# Fitting a nanobody to a nuclear transport factor 2 family protein

How can a nanobody grip a surface where greasy and aromatic side chains lie among lysines and histidines? It must cover the nonpolar patches without leaving polar groups buried and unpaired. The site posing this problem spans helix, strand and loop on a nuclear transport factor 2 family protein from Flavobacterium, possibly a single domain of it.

Target sequence: MKNIIIVFVLLTSAISTAQDKYPQSQKELKEKIIALDSKAFEMYNTCNLEQFSTFFTEDLEFYHDKAGYSKGLDKLIESMRNYICNDLNKKVLRKPLTNTFKVYPLEGYGAILTGEHEFYMVENNSEKKTGTAKFTHVWLLIDGTWKMSRILSYDHKATE

Starting nanobody: QVQLQESGGGLVQAGGSLRLSCAASGRTNIILVMGWFRQAPGKEREFVTAITWPSGSTNYADSVKGRFTISRDNAKNTAYLQMNSLKPEDTAVYYCAGGGWFFLSNEDYYNYWGQGTQVTVSS

Backbone model:
Amino acid sequence: MKNIIIVFVLLTSAISTAQDKYPQSQKELKEKIIALDSKAFEMYNTCNLEQFSTFFTEDLEFYHDKAGYSKGLDKLIESMRNYICNDLNKKVLRKPLTNTFKVYPLEGYGAILTGEHEFYMVENNSEKKTGTAKFTHVWLLIDGTWKMSRILSYDHKATE
Amino acid sequence: QVQLQESGGGLVQAGGSLRLSCAASGRTNIILVMGWFRQAPGKEREFVTAITWPSGSTNYADSVKGRFTISRDNAKNTAYLQMNSLKPEDTAVYYCAGGGWFFLSNEDYYNYWGQGTQVTVSS
């Protein structure tokens, strides 16, 4: 005589839509924006284009000192798919120089992040620095969610 | 998805001129930069010049500045390399390359390559 007890565990997860509020201090704003940069570029570095795209506005504008201007998130993602994330054996990595980062408030609705970063090519498990650049990113707090609306990428210097 | 075909190579005497062409076909709307690289026997492939598709901005290696001119014809999806005042040290296989962002002189950022065309400059 065996009693089989099938315990049906109902996992009720409370889906909480956490909405960010604009930080009350410069320190909190800086910490928030630097954390967003880190999370977004982790997706960049792993070619998780689906998650990467969630950090941007649909009408994103991209200014590049060598490649020119583009408008639209779809164009940014298409360019990444074709030139950065097109080969499983060849990857581009972005590494921030966080000691150069500066965060300027757009009081109550956004922030400007400026800084420098390095780029590396990884091919066949060999990593080589390819150059440096300066950047300026415009972050906006839209309906409780932070999204990047402008990418300025400039002063590209190839590694000799 | 992009195919590149070079043409216009050949044998020329020092001081002469040649014009190379690079025709792009396929999904050409994804090309942001068209570049030329060259490789002499026993040497590493080196950057020669590039032109950006959106702005038409040009970049030249110091060794060819003033002698070589890159241009483009958007309607034909073709880049041209006019080579003047050719020297024996310009002898190389010339490769056309199509690429995207970042560092124009670094061949690692070029994803599409032609098969190359030989340029031989006799003294």
């Amino acid at each position: 005589m065996k009693n089989i007890i099938i315990v049906f565990v109902l996992l009720t997860s409370a889906i909480s839509t956490a909405q960010d509020k604009y930080p009350q201090s410069q320190k909190e704003l800086k910490e928030k924006i630097i954390a967003l940069d880190s999370k977004a570029f982790e997706m960049y570095n792993t070619c998780n284009l689906e998650q990467f795209s969630t950090f941007f506005t649909e009408d994103l504008e991209f200014y590049h000192d060598k490649a020119g201007y583009s408008k639209g998130l779809d164009k940014l993602i298409e360019s990444m798919r074709n030139y950065i994330c097109n080969d499983l054996n060849k990857k581009v990595l972005r590494k921030p120089l966080t000691n150069t980062f500066k965060v300027y408030p757009l009081e109550g609705y956004g922030a400007i992040l400026t800084g420098e970063h390095e780029f590396y090519m990884v091919e066949n498990n060999s990593e080589k620095k390819t150059g440096t650049a300066k950047f300026t990113h415009v972050w906006l707090l839209i309906d409780g969610t932070w999204k990047m609306s402008r990418i300025l990428s400039y002063d590209h210097k190839a590694t000799e | 998805q992009v195919q590149l075909q070079e043409s216009g190579g050949g044998l020329v005497q020092a001081g002469g001129s040649l014009r190379l062409s690079c025709a792009a076909s396929g999904r050409t709307n994804i090309i942001l930069v068209m570049g030329w690289f060259r490789q002499a026997p026993g040497k590493e492939r080196e950057f020669v010049t590039a032109i950006t598709w959106p702005s038409g901005s040009t970049n030249y290696a110091d060794s060819v500045k003033g002698r070589f001119t890159i241009s483009r014809d958007n309607a034909k999806n073709t880049a041209y390399l006019q080579m003047n005042s050719l020297k024996p040290e310009d002898t190389a296989v010339y490769y056309c390359a199509g690429g995207g962002w970042f560092f124009l002189s670094n061949e690692d950022y070029y994803n599409y390559w032609g098969q190359g065309t030989q340029v031989t400059v006799s003294s």

Nothing here is measured: all structures and binding effects are computed predictions. Numbering runs sequentially along each chain, not by an antibody scheme. Every edit is to the binder, and each mutant is compared with the reference, the best design so far.

## Mutant 1

Q: Could Gly99→Asp/Asp108→Asn/Tyr112→Gln boost the binder's affinity?

A: No, it is predicted to reduce binding sharply. In the reference, Asp108 of CDR3 forms a salt bridge with target Lys128 and a backbone hydrogen bond to Lys90, while Gly99 and Tyr112 make no lasting contact. The mutant has no reliable bound arrangement, so no single edit can be blamed.

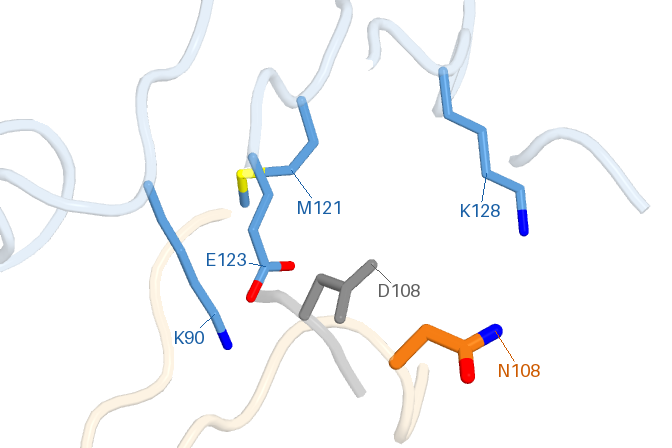
Asp108→Asn beside target Lys90, Met121, Glu123 and Lys128, with the old side chain gray, the new one orange and target residues blue. Throughout, dashed lines are the polar contacts of just the one model drawn; the text counts only contacts that most of the models share.

## Mutant 2

Q: Does Gly99→Pro/Leu104→Phe/Asn111→Gln bind more tightly than the reference?

A: No, predicted binding is far weaker. Of these CDR3 residues, only Leu104 even grazes the target, at Lys66, yet the complex again becomes uncertain. Both mutants so far replace Gly99, hinting that the loop needs its small size or flexibility.

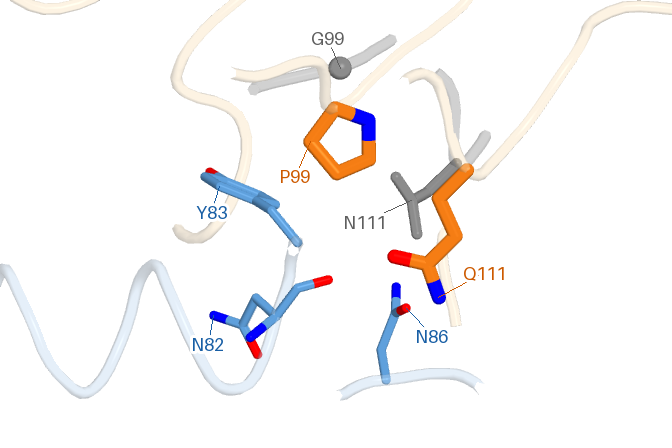
Asn111→Gln and Gly99→Pro with target Asn82, Tyr83 and Asn86.

## Mutant 3

Q: Will Leu32→Asp let the binder engage the target more strongly?

A: Yes, far more strongly, as modelled. Leucine in CDR1 only brushes target Tyr83. Aspartate packs against it, hydrogen-bonds to it through the backbone and forms a salt bridge with target Lys75, suggesting that this helical face suits a short polar group. Binder Thr52 and Ser55 also gain hydrogen bonds to the backbone of target Ala67. This becomes the reference.

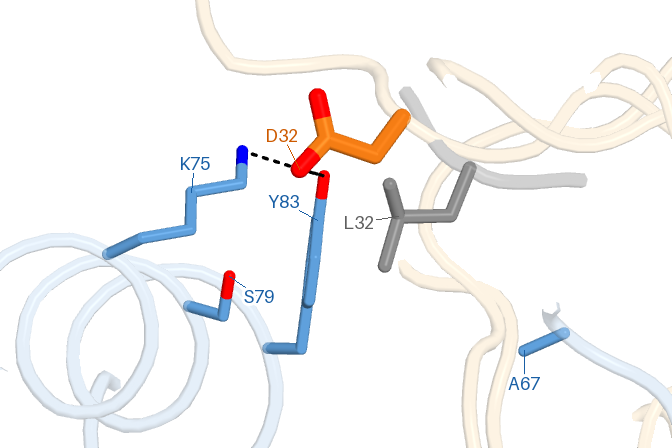
Leu32→Asp with target Ala67, Lys75, Ser79 and Tyr83.

## Mutant 4

Q: Is Phe102→Pro predicted to bind more strongly?

A: No, it is predicted to bind more weakly. This CDR3 position keeps its backbone hydrogen bond to target His64, but its packing shifts from target Ile84 to Phe119. Proline's rigid ring may constrain the loop unfavorably.

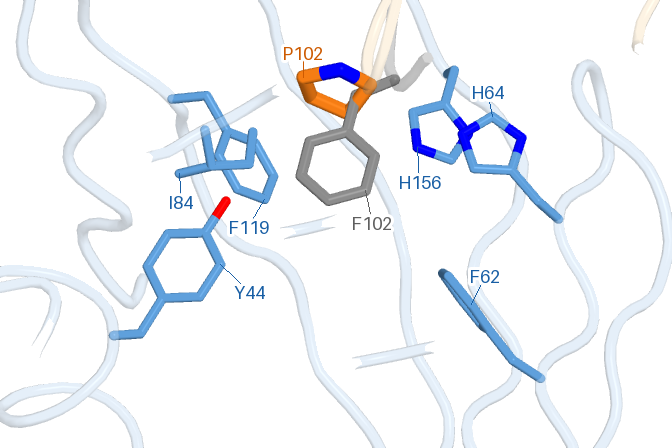
Phe102→Pro with target Tyr44, Phe62, His64, Ile84, Phe119 and His156.

## Mutant 5

Q: Is predicted binding for Ser57→Val better, worse or a tie?

A: Better, by a wide margin. Serine in CDR2 hardly reaches target Lys66 and Gly68, whereas valine packs against Lys66 and Ala67. Its methyl groups probably suit alanine and the hydrocarbon stem of lysine. Binder Ser55 moves its hydrogen bond to the backbone of target Tyr69. The reference now carries Asp32 and Val57.

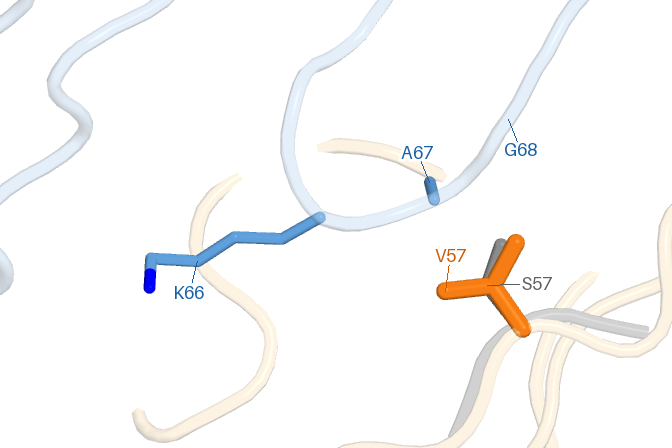
Ser57→Val with target Lys66, Ala67 and Gly68.

## Mutant 6

Q: Could Gly99→Asn/Phe103→Ile/Tyr112→Ser raise affinity?

A: No, it is expected to cut binding severely. In the reference, Phe103 lies across target Phe119, Gly131, Thr132 and His156 to Ala158. Binder Tyr112 now rests on target Tyr83, which Gly99 skims. No dependable complex emerges for the mutant, and the lost rings cannot be separated from the lost glycine.

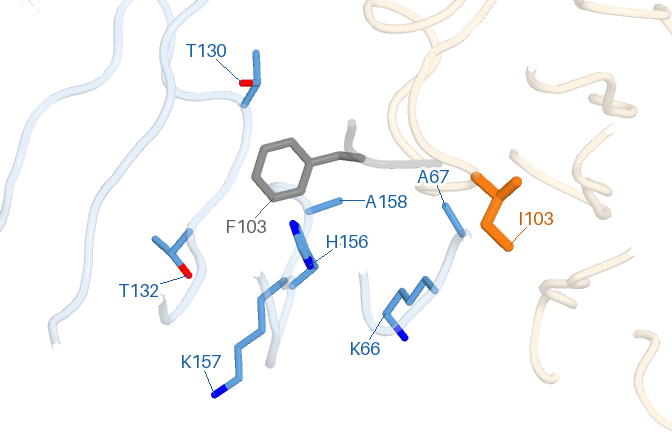
Phe103→Ile, overlaid on the reference's pose, with target Lys66, Ala67, Thr130, Thr132, His156, Lys157 and Ala158.

## Mutant 7

Q: Does Gly98→Leu hold the target more tightly than the reference does?

A: No, predicted binding is essentially unchanged. Leucine in CDR3 packs on target Tyr83, which glycine scarcely meets, and binder Ile30 gains helix packing. However, Ile30 loses a backbone hydrogen bond, and binder Val57 and Trp101 each lose a contact, perhaps cancelling the gain. The reference stays.

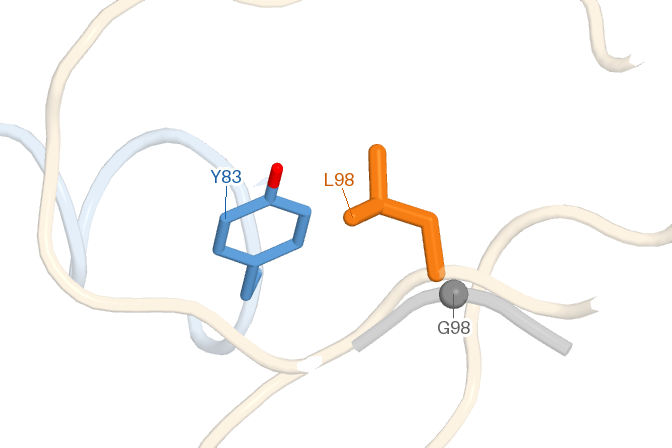
Gly98→Leu with target Tyr83.

## Mutant 8

Q: Will Phe102→Glu make the binder engage more strongly?

A: No, about as strongly, by prediction. Glutamate keeps both the backbone hydrogen bond to target His64 and the packing on Ile84, so an aromatic ring seems unnecessary here. The edit is not kept.

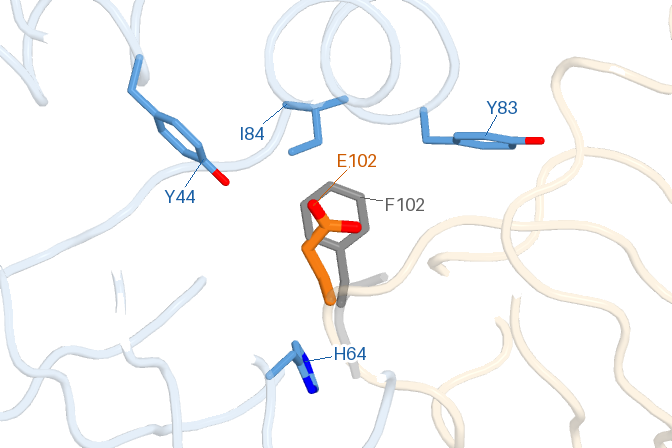
Phe102→Glu with target Tyr44, His64, Tyr83 and Ile84.

## Mutant 9

Q: Is Gly99→Glu/Phe103→Ser/Tyr112→Leu predicted to bind more strongly?

A: No, its modelled binding is far weaker. It removes the rings that cover target Phe119 and Tyr83 and puts a charged side chain in place of glycine. As in mutant 6, the binder finds no convincing placement, and the causes remain entangled.

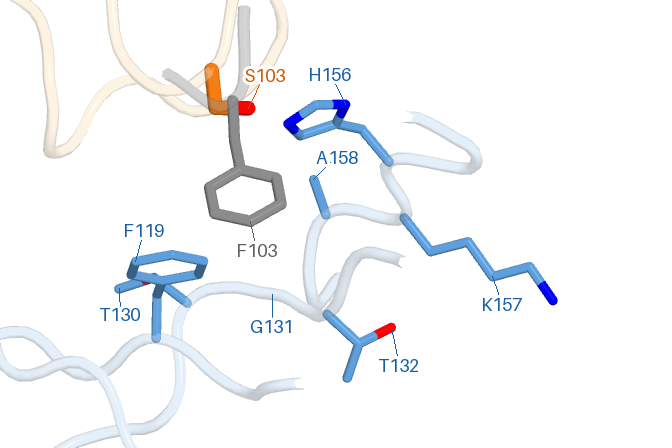
Phe103→Ser, overlaid on the reference's pose, with target Phe119, Thr130, Gly131, Thr132, His156, Lys157 and Ala158.

## Mutant 10

Q: Better, worse or tie: what is the prediction for Val33→Ala/Gly98→Leu/Phe102→Glu?

A: Better. Leu98 again packs on target Tyr83, while Glu102 now hydrogen-bonds to target His64 and His156, natural partners for a carboxylate. Position 33, in CDR1, has no stable contact before or after. The other two edits each tie alone, so the gain may come from alanine letting the loops resettle or from the combination. All three enter the reference.

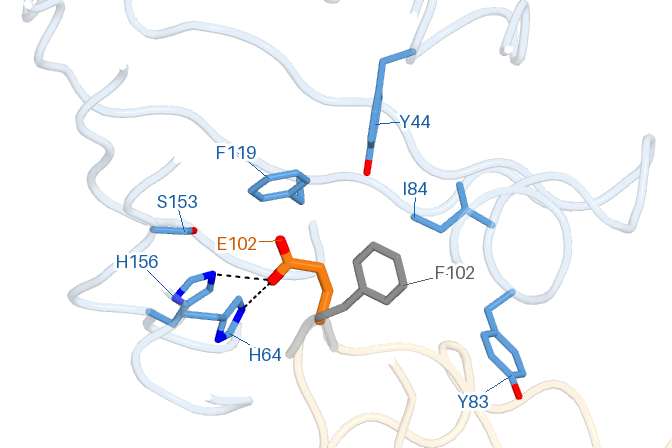
Phe102→Glu with target Tyr44, His64, Tyr83, Ile84, Phe119, Ser153 and His156.

## Mutant 11

Q: Could Leu104→Glu boost affinity?

A: No, it is predicted to reduce binding. Glutamate packs against target Lys66, which leucine only grazes, but forms no salt bridge. The contacts do not explain the loss, though partly burying an unpaired charge could.

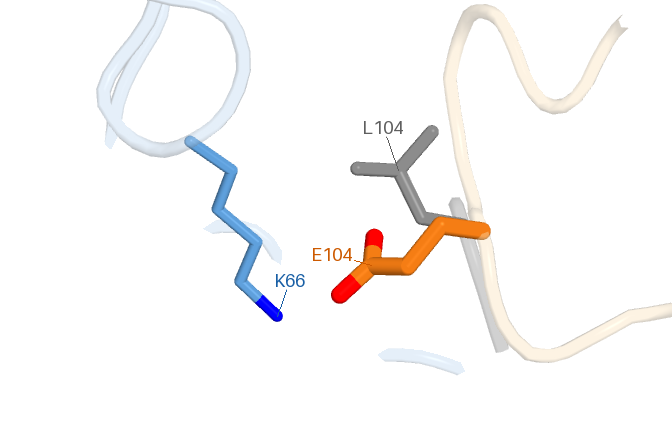
Leu104→Glu with target Lys66.

## Mutant 12

Q: Does Asn111→Phe bind more tightly than the reference?

A: No, modelled binding is much the same. Asparagine packs on target Tyr83 and hydrogen-bonds to its backbone and to Asn86. Phenylalanine trades those bonds for wider packing on target Tyr83, Ile84 and Lys90, apparently an even exchange. Asn111 stays.

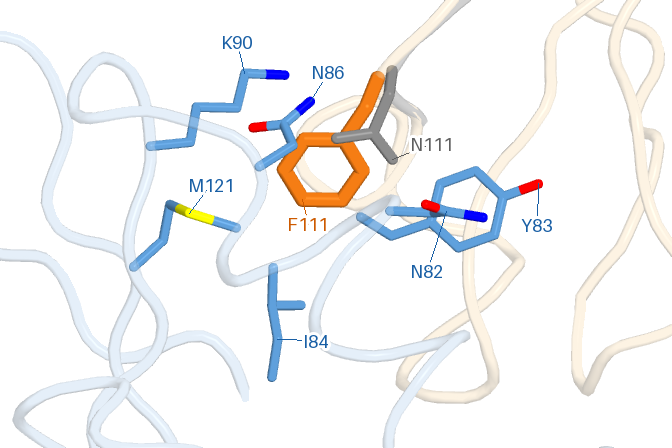
Asn111→Phe with target Asn82, Tyr83, Ile84, Asn86, Lys90 and Met121.

## Mutant 13

Q: Will Asp108→Asn strengthen the binder's hold?

A: No, the predicted hold is about as strong. The salt bridge with target Lys128 disappears, while the backbone hydrogen bond to Lys90 survives. The charge seems dispensable here, which points suspicion toward the other edits in mutant 1, although that reference differed. Asp108 stays.

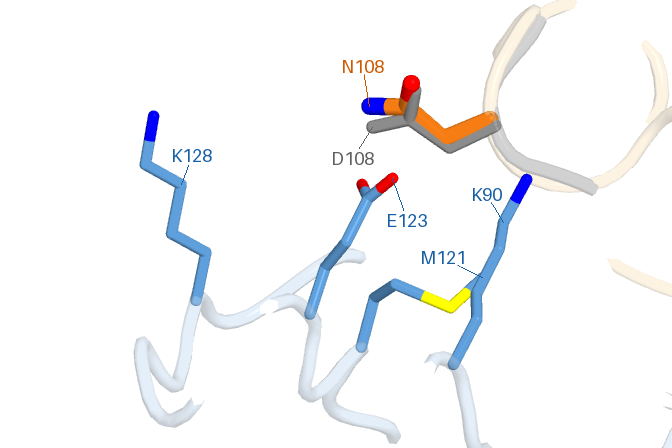
Asp108→Asn with target Lys90, Met121, Glu123 and Lys128.

## Mutant 14

Q: Is Ile30→Val predicted to bind more strongly?

A: No, it appears comparable. The shorter CDR1 side chain still packs on target Glu78, Ser79 and Tyr83 but releases Asn82. Binder Thr28 gains a hydrogen bond to that asparagine, possibly compensating. Ile30 stays.

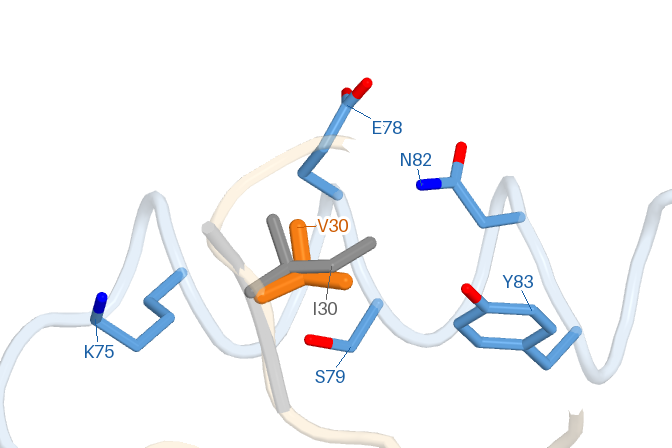
Ile30→Val with target Lys75, Glu78, Ser79, Asn82 and Tyr83.

## Mutant 15

Q: Is predicted binding for Asn29→Gln/Pro54→Glu/Ser105→Arg better, worse or a tie?

A: Worse, by a wide margin. In CDR2, Glu54 swaps proline's packing on target Ser70 for a salt bridge with Lys75. In CDR1, position 29 goes from brushing target Lys75 to packing on Asn82, and in CDR3, Arg105 loses serine's faint touch on target Ala158. Binder Ile30 loses most of its helix packing, which may outweigh the new charge pair, but no edit is isolated.

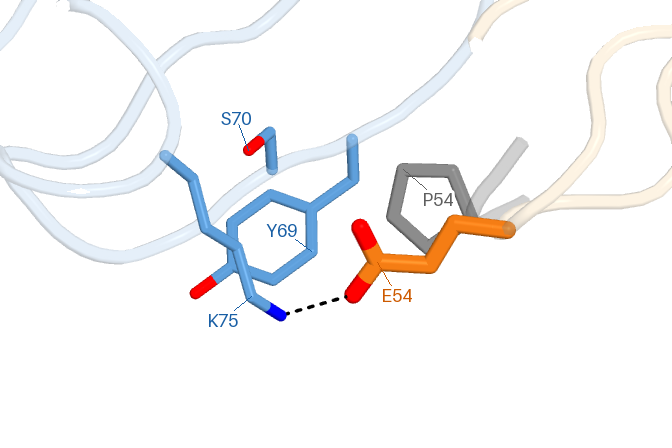
Pro54→Glu with target Tyr69, Ser70 and Lys75.

## Mutant 16

Q: Could Trp101→Phe increase affinity?

A: No, binding is expected to stay level. Tryptophan in CDR3 nestles among target Phe62, His64, Leu76, Ser79, Met80 and Ile84. The smaller ring gives up Met80 and Ile84 but adds a backbone hydrogen bond to His64, perhaps balancing the loss. The reference is unchanged.

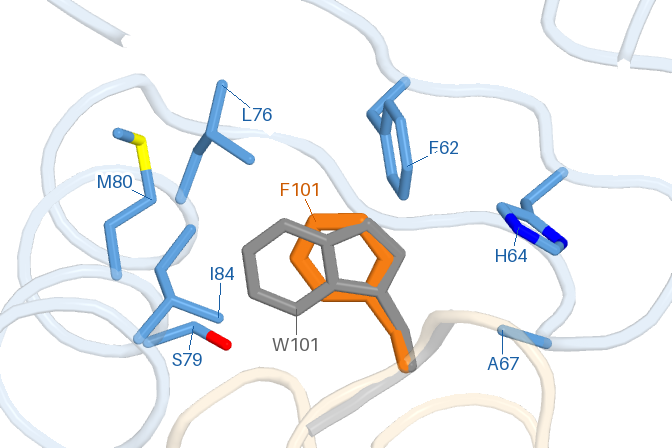
Trp101→Phe with target Phe62, His64, Ala67, Leu76, Ser79, Met80 and Ile84.

## Mutant 17

Q: Does Trp101→Ile bind more tightly than the reference?

A: No, predicted binding is essentially unchanged. Isoleucine loses the helix contacts but packs on target Phe62, His64 and Ala67 and bonds to His64 through its backbone. Binder Glu102 trades its side-chain hydrogen bonds for a backbone one and packing on target Ile84. This pocket seems to accept nonpolar groups of different sizes. Trp101 stays.

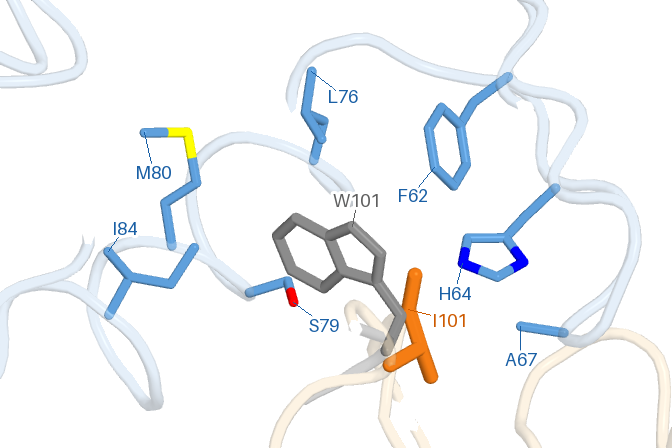
Trp101→Ile with target Phe62, His64, Ala67, Leu76, Ser79, Met80 and Ile84.

## Mutant 18

Q: Will Thr52→Ile/Phe103→Asn/Tyr109→Phe let the binder engage more strongly?

A: No, far less strongly, as modelled. In CDR2, Ile52 packs on target Lys66 and Ala67 but lacks threonine's hydrogen bond to the Ala67 backbone. In CDR3, Asn103 abandons the patch around target Phe119 and merely skims Thr130. Phe109 keeps target Met121 but loses Val92 and Thr130, including the hydrogen bond. Any of these losses could contribute.

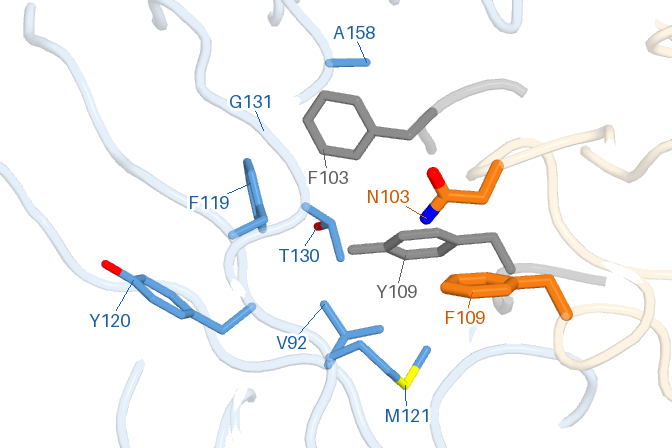
Tyr109→Phe and Phe103→Asn with target Val92, Phe119, Tyr120, Met121, Thr130, Gly131 and Ala158.

## What this target wants

The best design is mutant 10, carrying Leu32→Asp/Val33→Ala/Ser57→Val/Gly98→Leu/Phe102→Glu. It has a confidently modelled interface and is predicted to bind far better than the starting nanobody.

Final sequence: QVQLQESGGGLVQAGGSLRLSCAASGRTNIIDAMGWFRQAPGKEREFVTAITWPSGVTNYADSVKGRFTISRDNAKNTAYLQMNSLKPEDTAVYYCALGGWEFLSNEDYYNYWGQGTQVTVSS

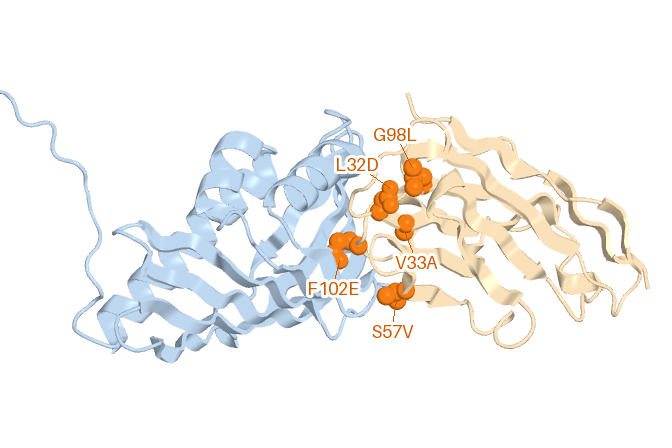
The whole final complex, with the target pale blue, the binder pale orange and side chains that differ from the start as orange spheres.

The predictions favor surrounding target Tyr83 with binder Ile30, Asp32, Leu98, Asn111 and Tyr112. Aspartate suits position 32, where it ends up hydrogen-bonded to Tyr83 without its earlier salt bridge. Along target Lys66 to Ser70, they favor a compact nonpolar side chain at binder position 57, with Thr52 and Ser55 bonding to the target's backbone.

In CDR3, they favor a nonpolar residue at 101 and, alongside Ala33 and Leu98, glutamate at 102 facing the target's histidines. Binder Phe103 and Tyr109 cover the strands around target Phe119 and Met121. These rings and Gly99 look worth preserving, though each is only ever replaced together with other residues. Positions 30, 108 and 111 tolerate the single edits tried.

The predictions argue against proline at 102, glutamate at 104 and assuming that an added salt bridge means tighter binding.